Our starting design is a 69-residue minibinder, and its target is a CMD domain protein from Pseudomonadota.

Here is the target: MTTPDLVDQLVGLAPGQPLHAVRHQREKVVQATQGSLEALFDPALPGLPLSERLAVAVYACRLTPAPELATYYLARLKEAGADAALLDTVQQDAPAATPRLAAIFEFTRKLIINPVEGDEAALKTLPEAGLSTPAVVALSQLIAFLSYQVRLVAGLKAIQSLEQSA

And here is the starting design: SLVEELEFAAARVFARLLVRNYRAREDPQAERVRQRVRALREVAPGDPEVERELREIERILAEKLRRAQ

The predicted pose of the binder on its target:
């Protein structure tokens, strides 16, 4: 028993629609995408707390921009109990409450806005700000997944828009 | 198909960022990144960029193991 596919939900793909059928021709890809989402936001995943992973996701989606995903991740962030300071940081560019969070958001911004800046020097800023090795790996994998996810959703919405106009 | 082309393009970005972001990490982390990049082979089978990134993470893993000896 799995949750409904998030990409389908955000794009508005339902069974019976041509684009839904085309996407689901590669069911292994559909399942791998949903599985990655579920694994990366599993509350039991060590290294980077769920609230920080969700905050990164909101921030990354806002910067892209990926508004549907940003709304989804923001709802989850609120459900995870994020305080007002964290919400202001990810939504309003308010200063991060700690140097750790500031380093996390700066690294995220660099990879989203200009991935070339995500070099070895940028990676070193994370341990210097106190992130454990598992936290650095978790953050890096998350941003890479988000970069994939935002492109997939935006691209499918664009294809859908063209098919509905025809 | 256009959906397939989109999925390949997104997988290339995913693989590139995974490997670039990993550099200079310890050996157990390289294995986890390697496993993720190998999984992207299922999203984009035969894609030369995904295969290139897999070769790169394999090279990094081999280098880290050599240093540990």
């Amino acid at each position: 028993m799995t949750t409904p596919d998030l990409v389908d939900q955000l794009v508005g793909l339902a069974p019976g629609q041509p684009l839904h059928a085309v996407r689901h021709q590669r069911e292994k890809v559909v399942q791998a995408t949903q599985g990655s989402l579920e694994a990366l936001f599993d509350p039991a995943l060590p290294g980077l707390p769920l609230s920080e992973r969700l905050a990164v996701a909101v921030y990354a989606c806002r910067l892209t921009p990926a508004p549907e995903l940003a709304t989804y991740y923001l709802a989850r962030l609120k459900e995870a109990g994020a305080d007002a300071a964290l919400l202001d940081t990810v939504q309003q560019d308010a200063p991060a409450a700690t140097p750790r969070l500031a380093a996390i958001f700066e690294f995220t911004r660099k990879l989203i806005i200009n991935p070339v800046e995500g070099d070895e020097a940028a990676l070193k800023t994370l341990p210097e700000a106190g992130l454990s090795t598992p936290a650095v790996v978790a953050l890096s994998q998350l941003i890479a997944f988000l970069s994939y996810q935002v492109r997939l959703v935006a691209g499918l919405k664009a294809i859908q828009s063209l098919e509905q106009s025809a | 198909s256009l959906v397939e082309e989109l999925e390949f393009a997104a997988a290339r970005v995913f693989a590139r960022l995974l490997v670039r972001n990993y550099r200079a990490r310890e050996d157990p982390q390289a294995e986890r990144v390697r496993q993720r990049v190998r999984a992207l082979r299922e999203v984009a089978p035969g894609d030369p960029e995904v295969e290139r990134e897999l070769r790169e993470i394999e090279r990094i893993l081999a280098e880290k193991l050599r240093r540990a000896q």

The binder lays its first helix across a mostly helical surface, running from target Ile159 past Tyr148 to Glu120, while its second helix reaches target Arg26 and Val29. Every structure and every effect we discuss is computed rather than measured. We compare each variant with the working design, the best one so far.

We begin with A44Q, in a binder loop where Ala44 just grazes target Arg26. The variant shows reduced predicted binding. It has no reliably modelled position on the target, so contacts cannot tell us why.

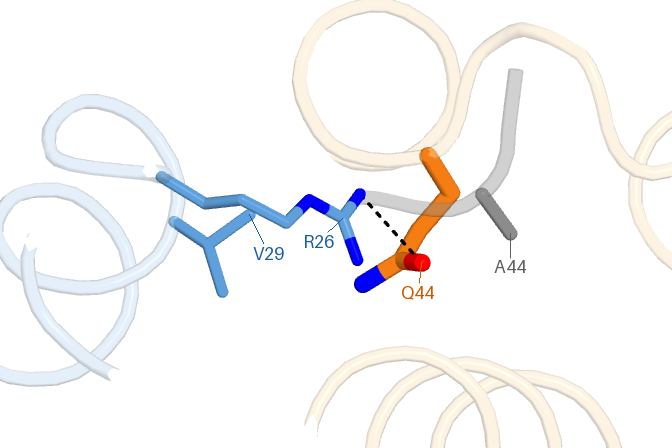
A44Q beside target Arg26 and Val29, with the old side chain gray, the new one orange and target residues blue. Each close-up shows one of several predicted models, with close polar atoms joined by dashes; the text goes by what most predictions agree on, which may be fewer bonds.

A44V puts a branched side chain at the same spot near target Arg26. This replacement is expected to weaken binding, and the placement is again uncertain. Since polar and nonpolar replacements both lose to alanine, size may be the difficulty.

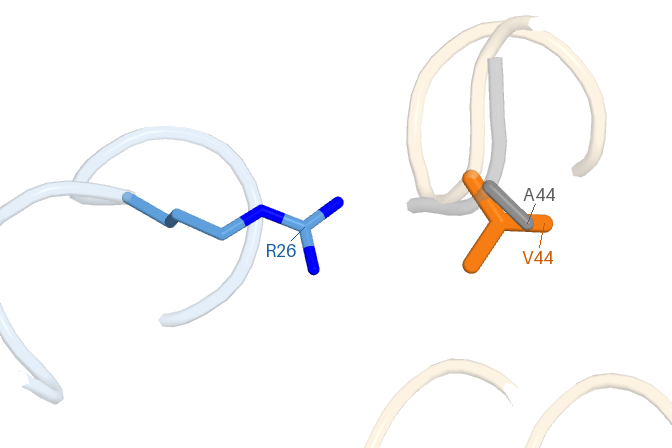
A44V beside target Arg26.

In the binder's first helix, Glu7 forms a salt bridge with target Arg26 and rests against target Val29. Shortening it with E7D weakens predicted binding. No dependable complex emerges, but aspartate keeps the charge, so the likely loss is reach.

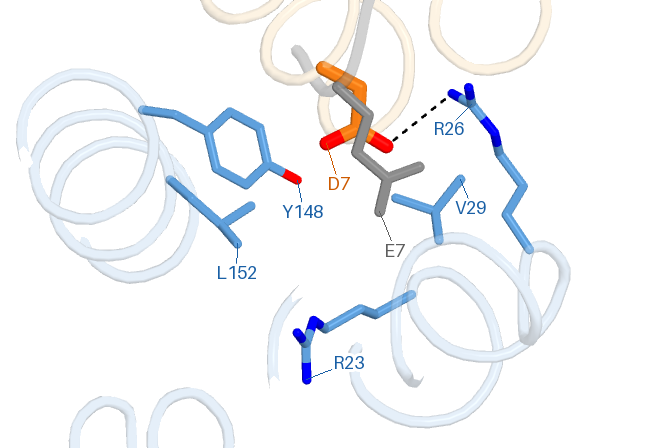
E7D among target Arg23, Arg26, Val29, Tyr148 and Leu152.

Farther along that helix, Val13 lies against target Arg151. Here the replacement is V13E, and predicted binding worsens. An acid beside arginine sounds attractive, yet the binder cannot be placed with confidence. Perhaps this position needs nonpolar contact with the arginine's carbon chain.

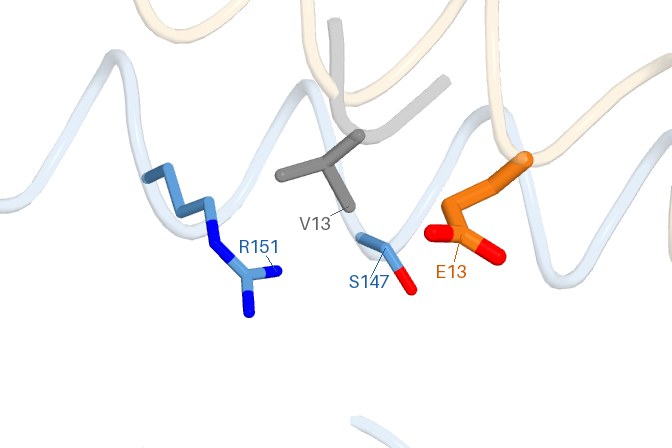
V13E, laid onto the earlier design's pose, near target Ser147 and Arg151.

E7D/F14S shortens the acid facing target Arg26 and removes the ring that covers target Ala144, Phe145 and Tyr148. Taken together, these replacements appear to disfavor modelled binding, leaving no trustworthy arrangement. Losing aromatic packing could hurt, but E7D already loses alone, so serine's share is unknown.

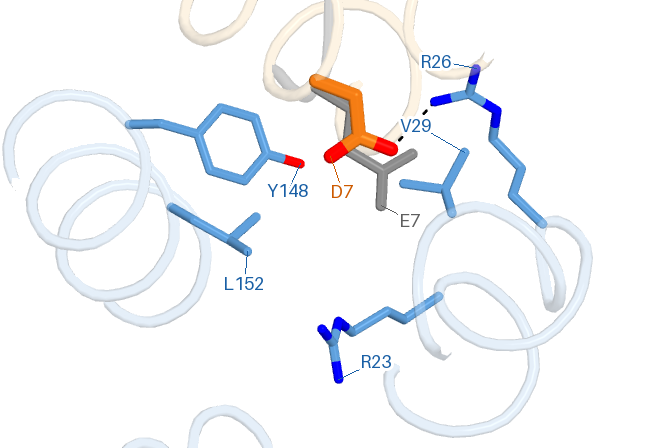
The E7D replacement with target Arg23, Arg26, Val29, Tyr148 and Leu152.

L6V/R25M changes binder Leu6, which contacts target Leu152, Gly155 and Leu156, and binder Arg25, a loop residue skimming target Thr133 and Val136. The result is a predicted gain in affinity. On the target, valine keeps Leu152 and Gly155 and methionine settles on Val137, although binder Glu7 loses target Val29. Methionine plausibly suits that nonpolar patch better than arginine, but neither replacement is isolated. Both enter the working design.

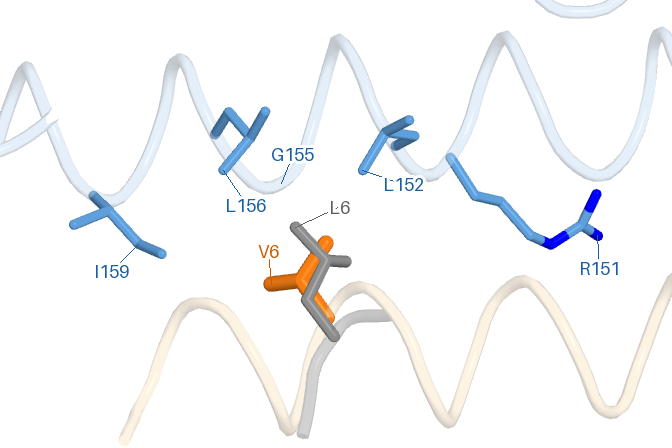
L6V with target Arg151, Leu152, Gly155, Leu156 and Ile159.

Near the binder's amino terminus, Val3 nestles against target Val22, Arg23 and Leu156. The V3S variant shows reduced computed binding. Serine only brushes those residues and their neighbors, and is probably too small and polar to fill the space. Valine stays.

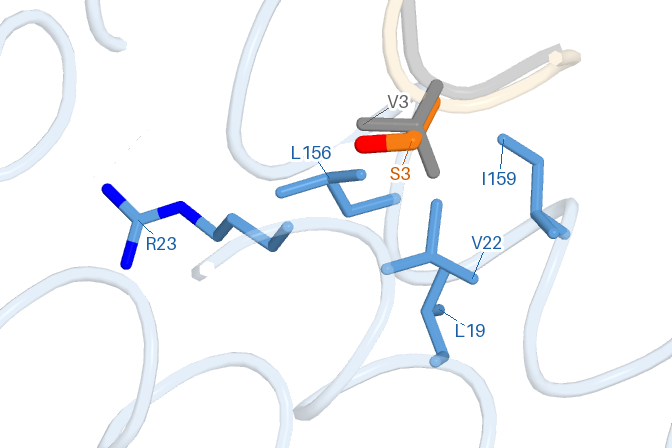
V3S among target Leu19, Val22, Arg23, Leu156 and Ile159.

M25F revisits the binder loop, where methionine leans on target Val137. It is expected to leave binding about as it is. The ring spreads over target Leu123, Val136 and Val137, suggesting that either hydrophobic side chain serves. We keep methionine.

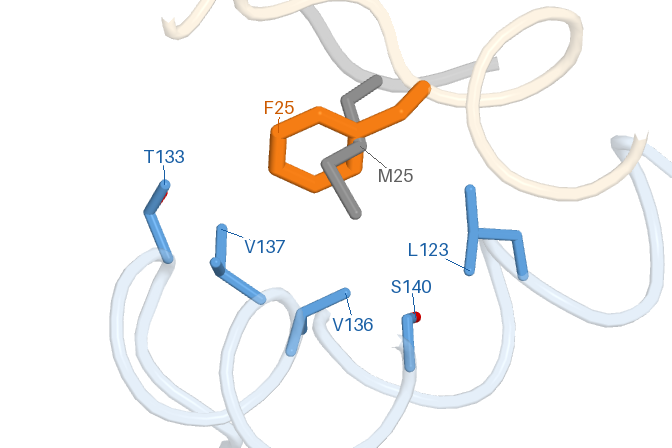
M25F with target Leu123, Thr133, Val136, Val137 and Ser140.

Binder Ala10, in the first helix, sits against target Tyr148. Replacing it, in A10N, greatly weakens predicted binding, and no convincing complex forms. The helix probably passes too close to the tyrosine to admit a larger, polar amide.

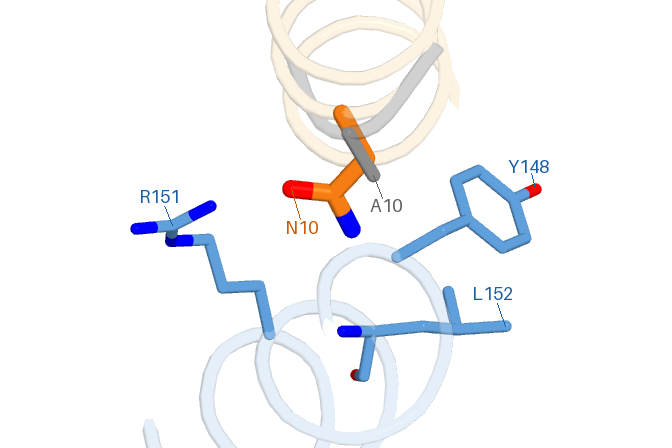
A10N facing target Tyr148, Arg151 and Leu152.

Two turns along, binder Leu18 contacts target Ala144. With L18K, computed binding worsens sharply. The binder's position becomes uncertain, but a reasonable inference is that lysine brings a charge onto a surface that needs nonpolar cover.

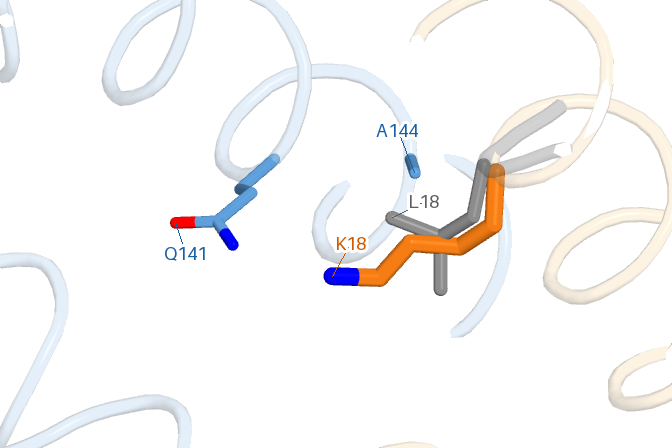
L18K beside target Gln141 and Ala144.

V43I adds a carbon in the binder's second helix, where Val43 touches target Val29 and makes a backbone hydrogen bond to target Arg26. On its own, it appears to favor predicted binding strongly. Isoleucine lies instead against target Ala32, Thr33 and Tyr148. Binder Ala10, Ala11 and Gln29 also gain contacts with target Arg151, Tyr148 and Thr133, respectively, so the whole binder may seat better. We carry V43I forward.

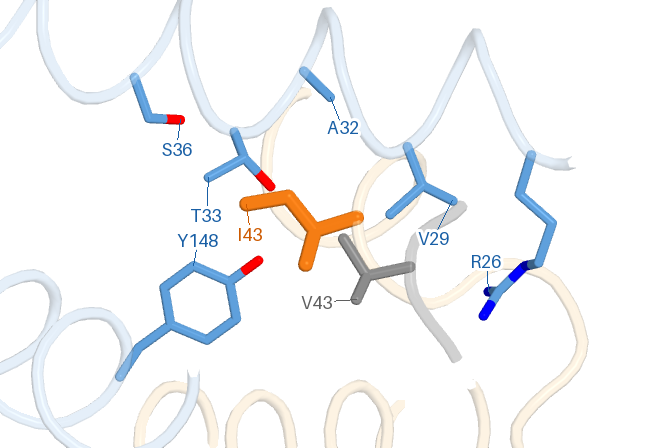
V43I with target Arg26, Val29, Ala32, Thr33, Ser36 and Tyr148.

Back in the first helix, binder Phe8 rests on target Arg26. Variant F8D gives a computed gain in affinity. Aspartate forms a salt bridge with that arginine, as binder Glu4 now does too. Farther away, binder Tyr22 hydrogen-bonds to target Gln141, and binder Gln29 reaches target Pro134. Charge pairing probably suits the arginine better than a ring does, and F8D joins the working design.

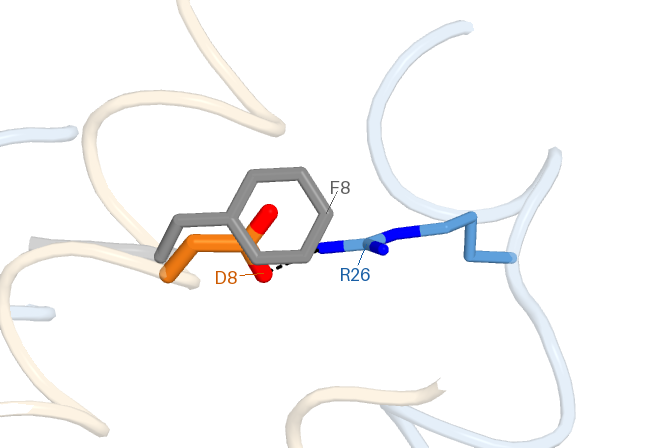
F8D beside target Arg26.

Binder Glu42, in the second helix, only grazes target Lys28, Val29 and Ala32. The E42I variant shows essentially unchanged predicted binding. Isoleucine presses against target Lys28 and Ala32, but contacts elsewhere come and go, with binder Glu4 losing its salt bridge. These shifts may cancel, and glutamate stays.

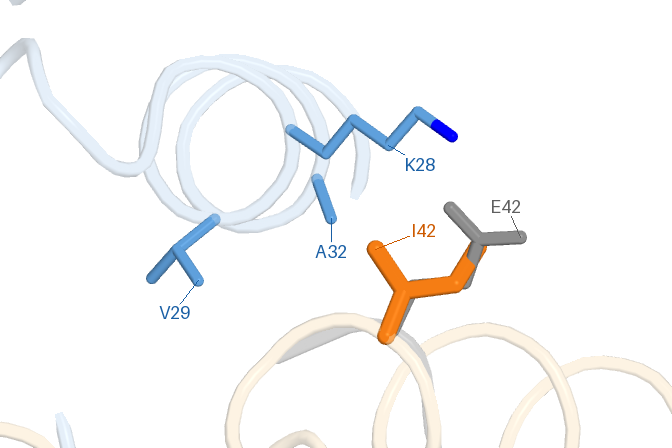
E42I with target Lys28, Val29 and Ala32.

R20K/A24F alters the end of the first helix, where binder Arg20 meets target Val116 and binder Ala24 meets target Glu120 and Leu123. The pair is expected to leave binding much as it is. Lysine hydrogen-bonds to the target backbone at Pro115 and Gly118, and phenylalanine adds target Asp119, while binder Glu4 loses its salt bridge. This may be an even trade, and we keep neither replacement.

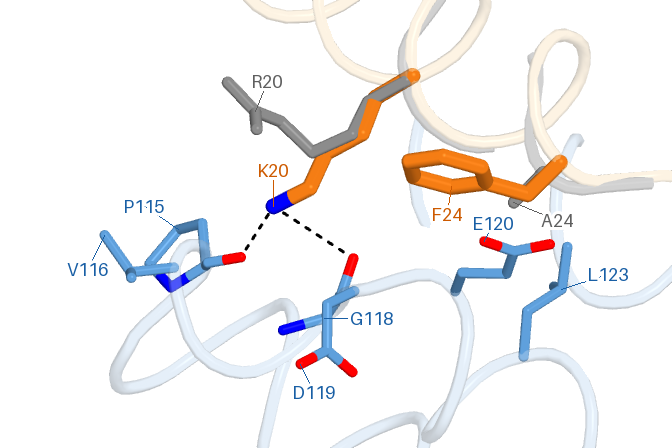
R20K/A24F with target Pro115, Val116, Gly118, Asp119, Glu120 and Leu123.

Binder Ala9 lies in the first helix without any lasting target contact. A9G has no appreciable effect on predicted binding. Glycine makes no steady contact either, which probably explains the indifference, and alanine remains.

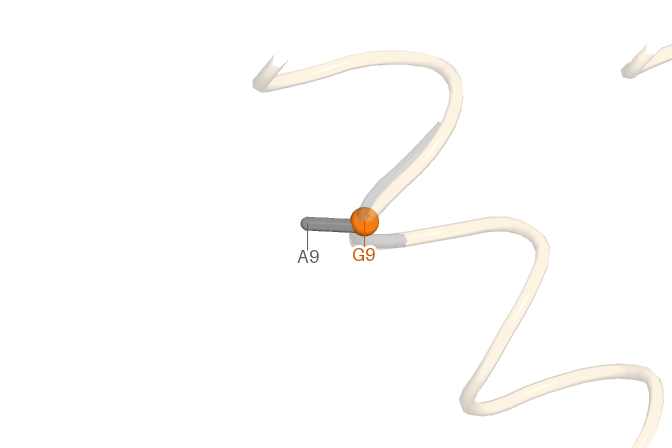
A9G, with no target residue close enough to draw.

R20N/I43L changes the arginine on target Val116 and the isoleucine on target Ala32, Thr33 and Tyr148. For this pair, modelled binding holds. Asparagine merely skims target Pro115 and Gly118, while leucine keeps isoleucine's partners and some first-helix contacts shift or disappear. Leucine seems able to fill the same space, but the working design stands.

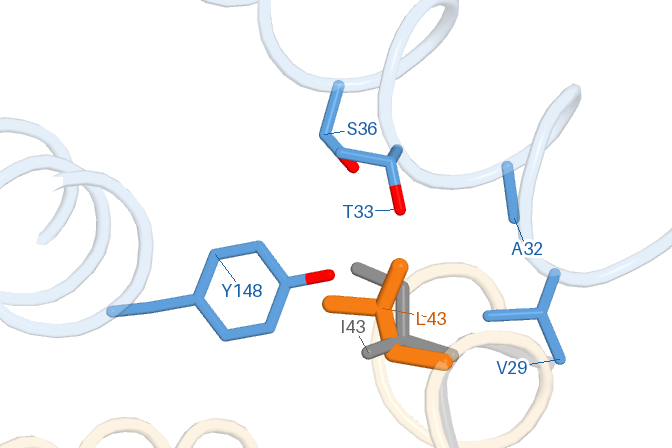
I43L with target Val29, Ala32, Thr33, Ser36 and Tyr148.

R20H replaces only that arginine beside target Val116. Taken alone, it appears neutral for predicted binding. Histidine, like lysine, hydrogen-bonds to the target backbone at Pro115 and Gly118. Such bonds may do little more than replace bonds to water, and we retain arginine.

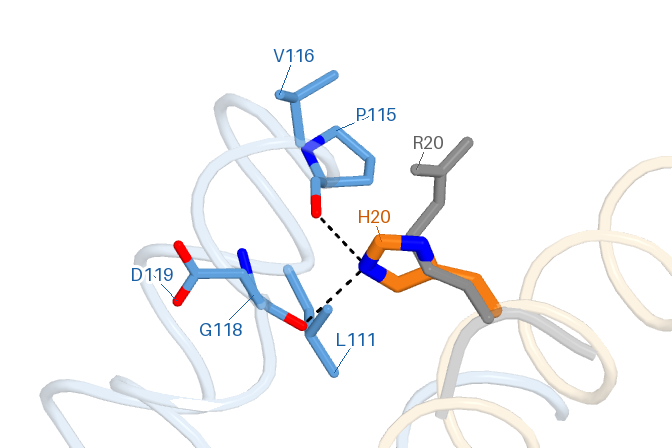
R20H with target Leu111, Pro115, Val116, Gly118 and Asp119.

E42S shrinks the binder glutamate that brushes target Lys28, Val29 and Ala32. The prediction is no real change in affinity. Serine touches the same residues just as lightly, suggesting that little depends on this side chain. It is not carried forward.

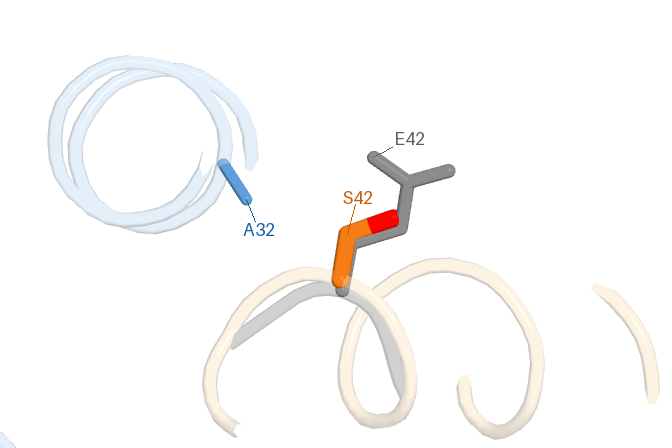
E42S beside target Ala32.

At the start of the first helix, binder Leu2 lies on target Ile159. The L2W variant shows about the same predicted binding. Tryptophan meets that same isoleucine, so its extra bulk probably finds little more to cover. Leucine stays.

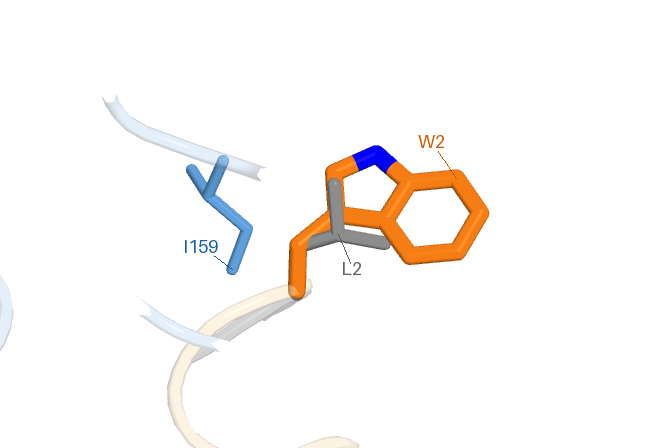
L2W beside target Ile159.

The best design overall is therefore L6V/F8D/R25M/V43I, with a confidently modelled interface and far better predicted binding than the start.

Here is its sequence: SLVEEVEDAAARVFARLLVRNYRAMEDPQAERVRQRVRALREIAPGDPEVERELREIERILAEKLRRAQ

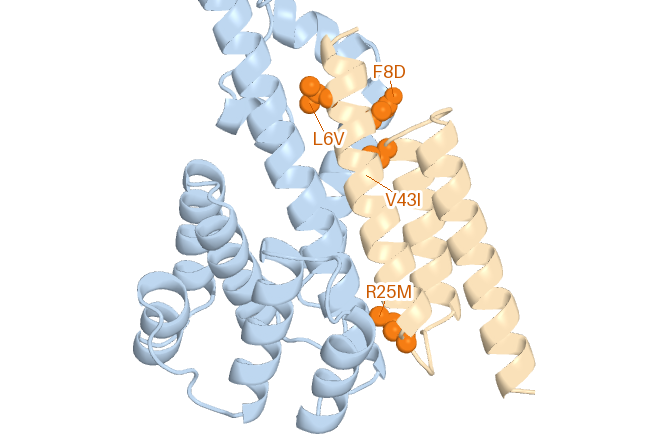
The whole final complex, with the target pale blue, the binder pale orange and side chains that differ from the start as orange spheres.

So what does this target want? The predictions favor a closely fitting nonpolar face on the binder's first helix: Val3 against target Val22 and Leu156, a small Ala10 against target Tyr148, Val13 against target Arg151, and Leu18 against target Ala144. Binder Phe14 sits amid this face, although it is never changed alone. In the second helix, binder position 43 gives the largest predicted gain, with isoleucine reaching target Ala32, Thr33 and Tyr148, and leucine appears acceptable too.

Around target Arg26, the predictions favor acids, with a full-length glutamate at binder position 7 and aspartate at 8, joined by binder Glu4. They also favor binder Val6 and Met25 as a pair, with phenylalanine serving about equally at 25 against target Val137.

The replacements tried at binder positions 2, 9, 20, 24 and 42 make little predicted difference, even when they add contacts. What the predictions disfavor is putting polar or charged side chains on the nonpolar face, shortening binder Glu7, or enlarging binder Ala44.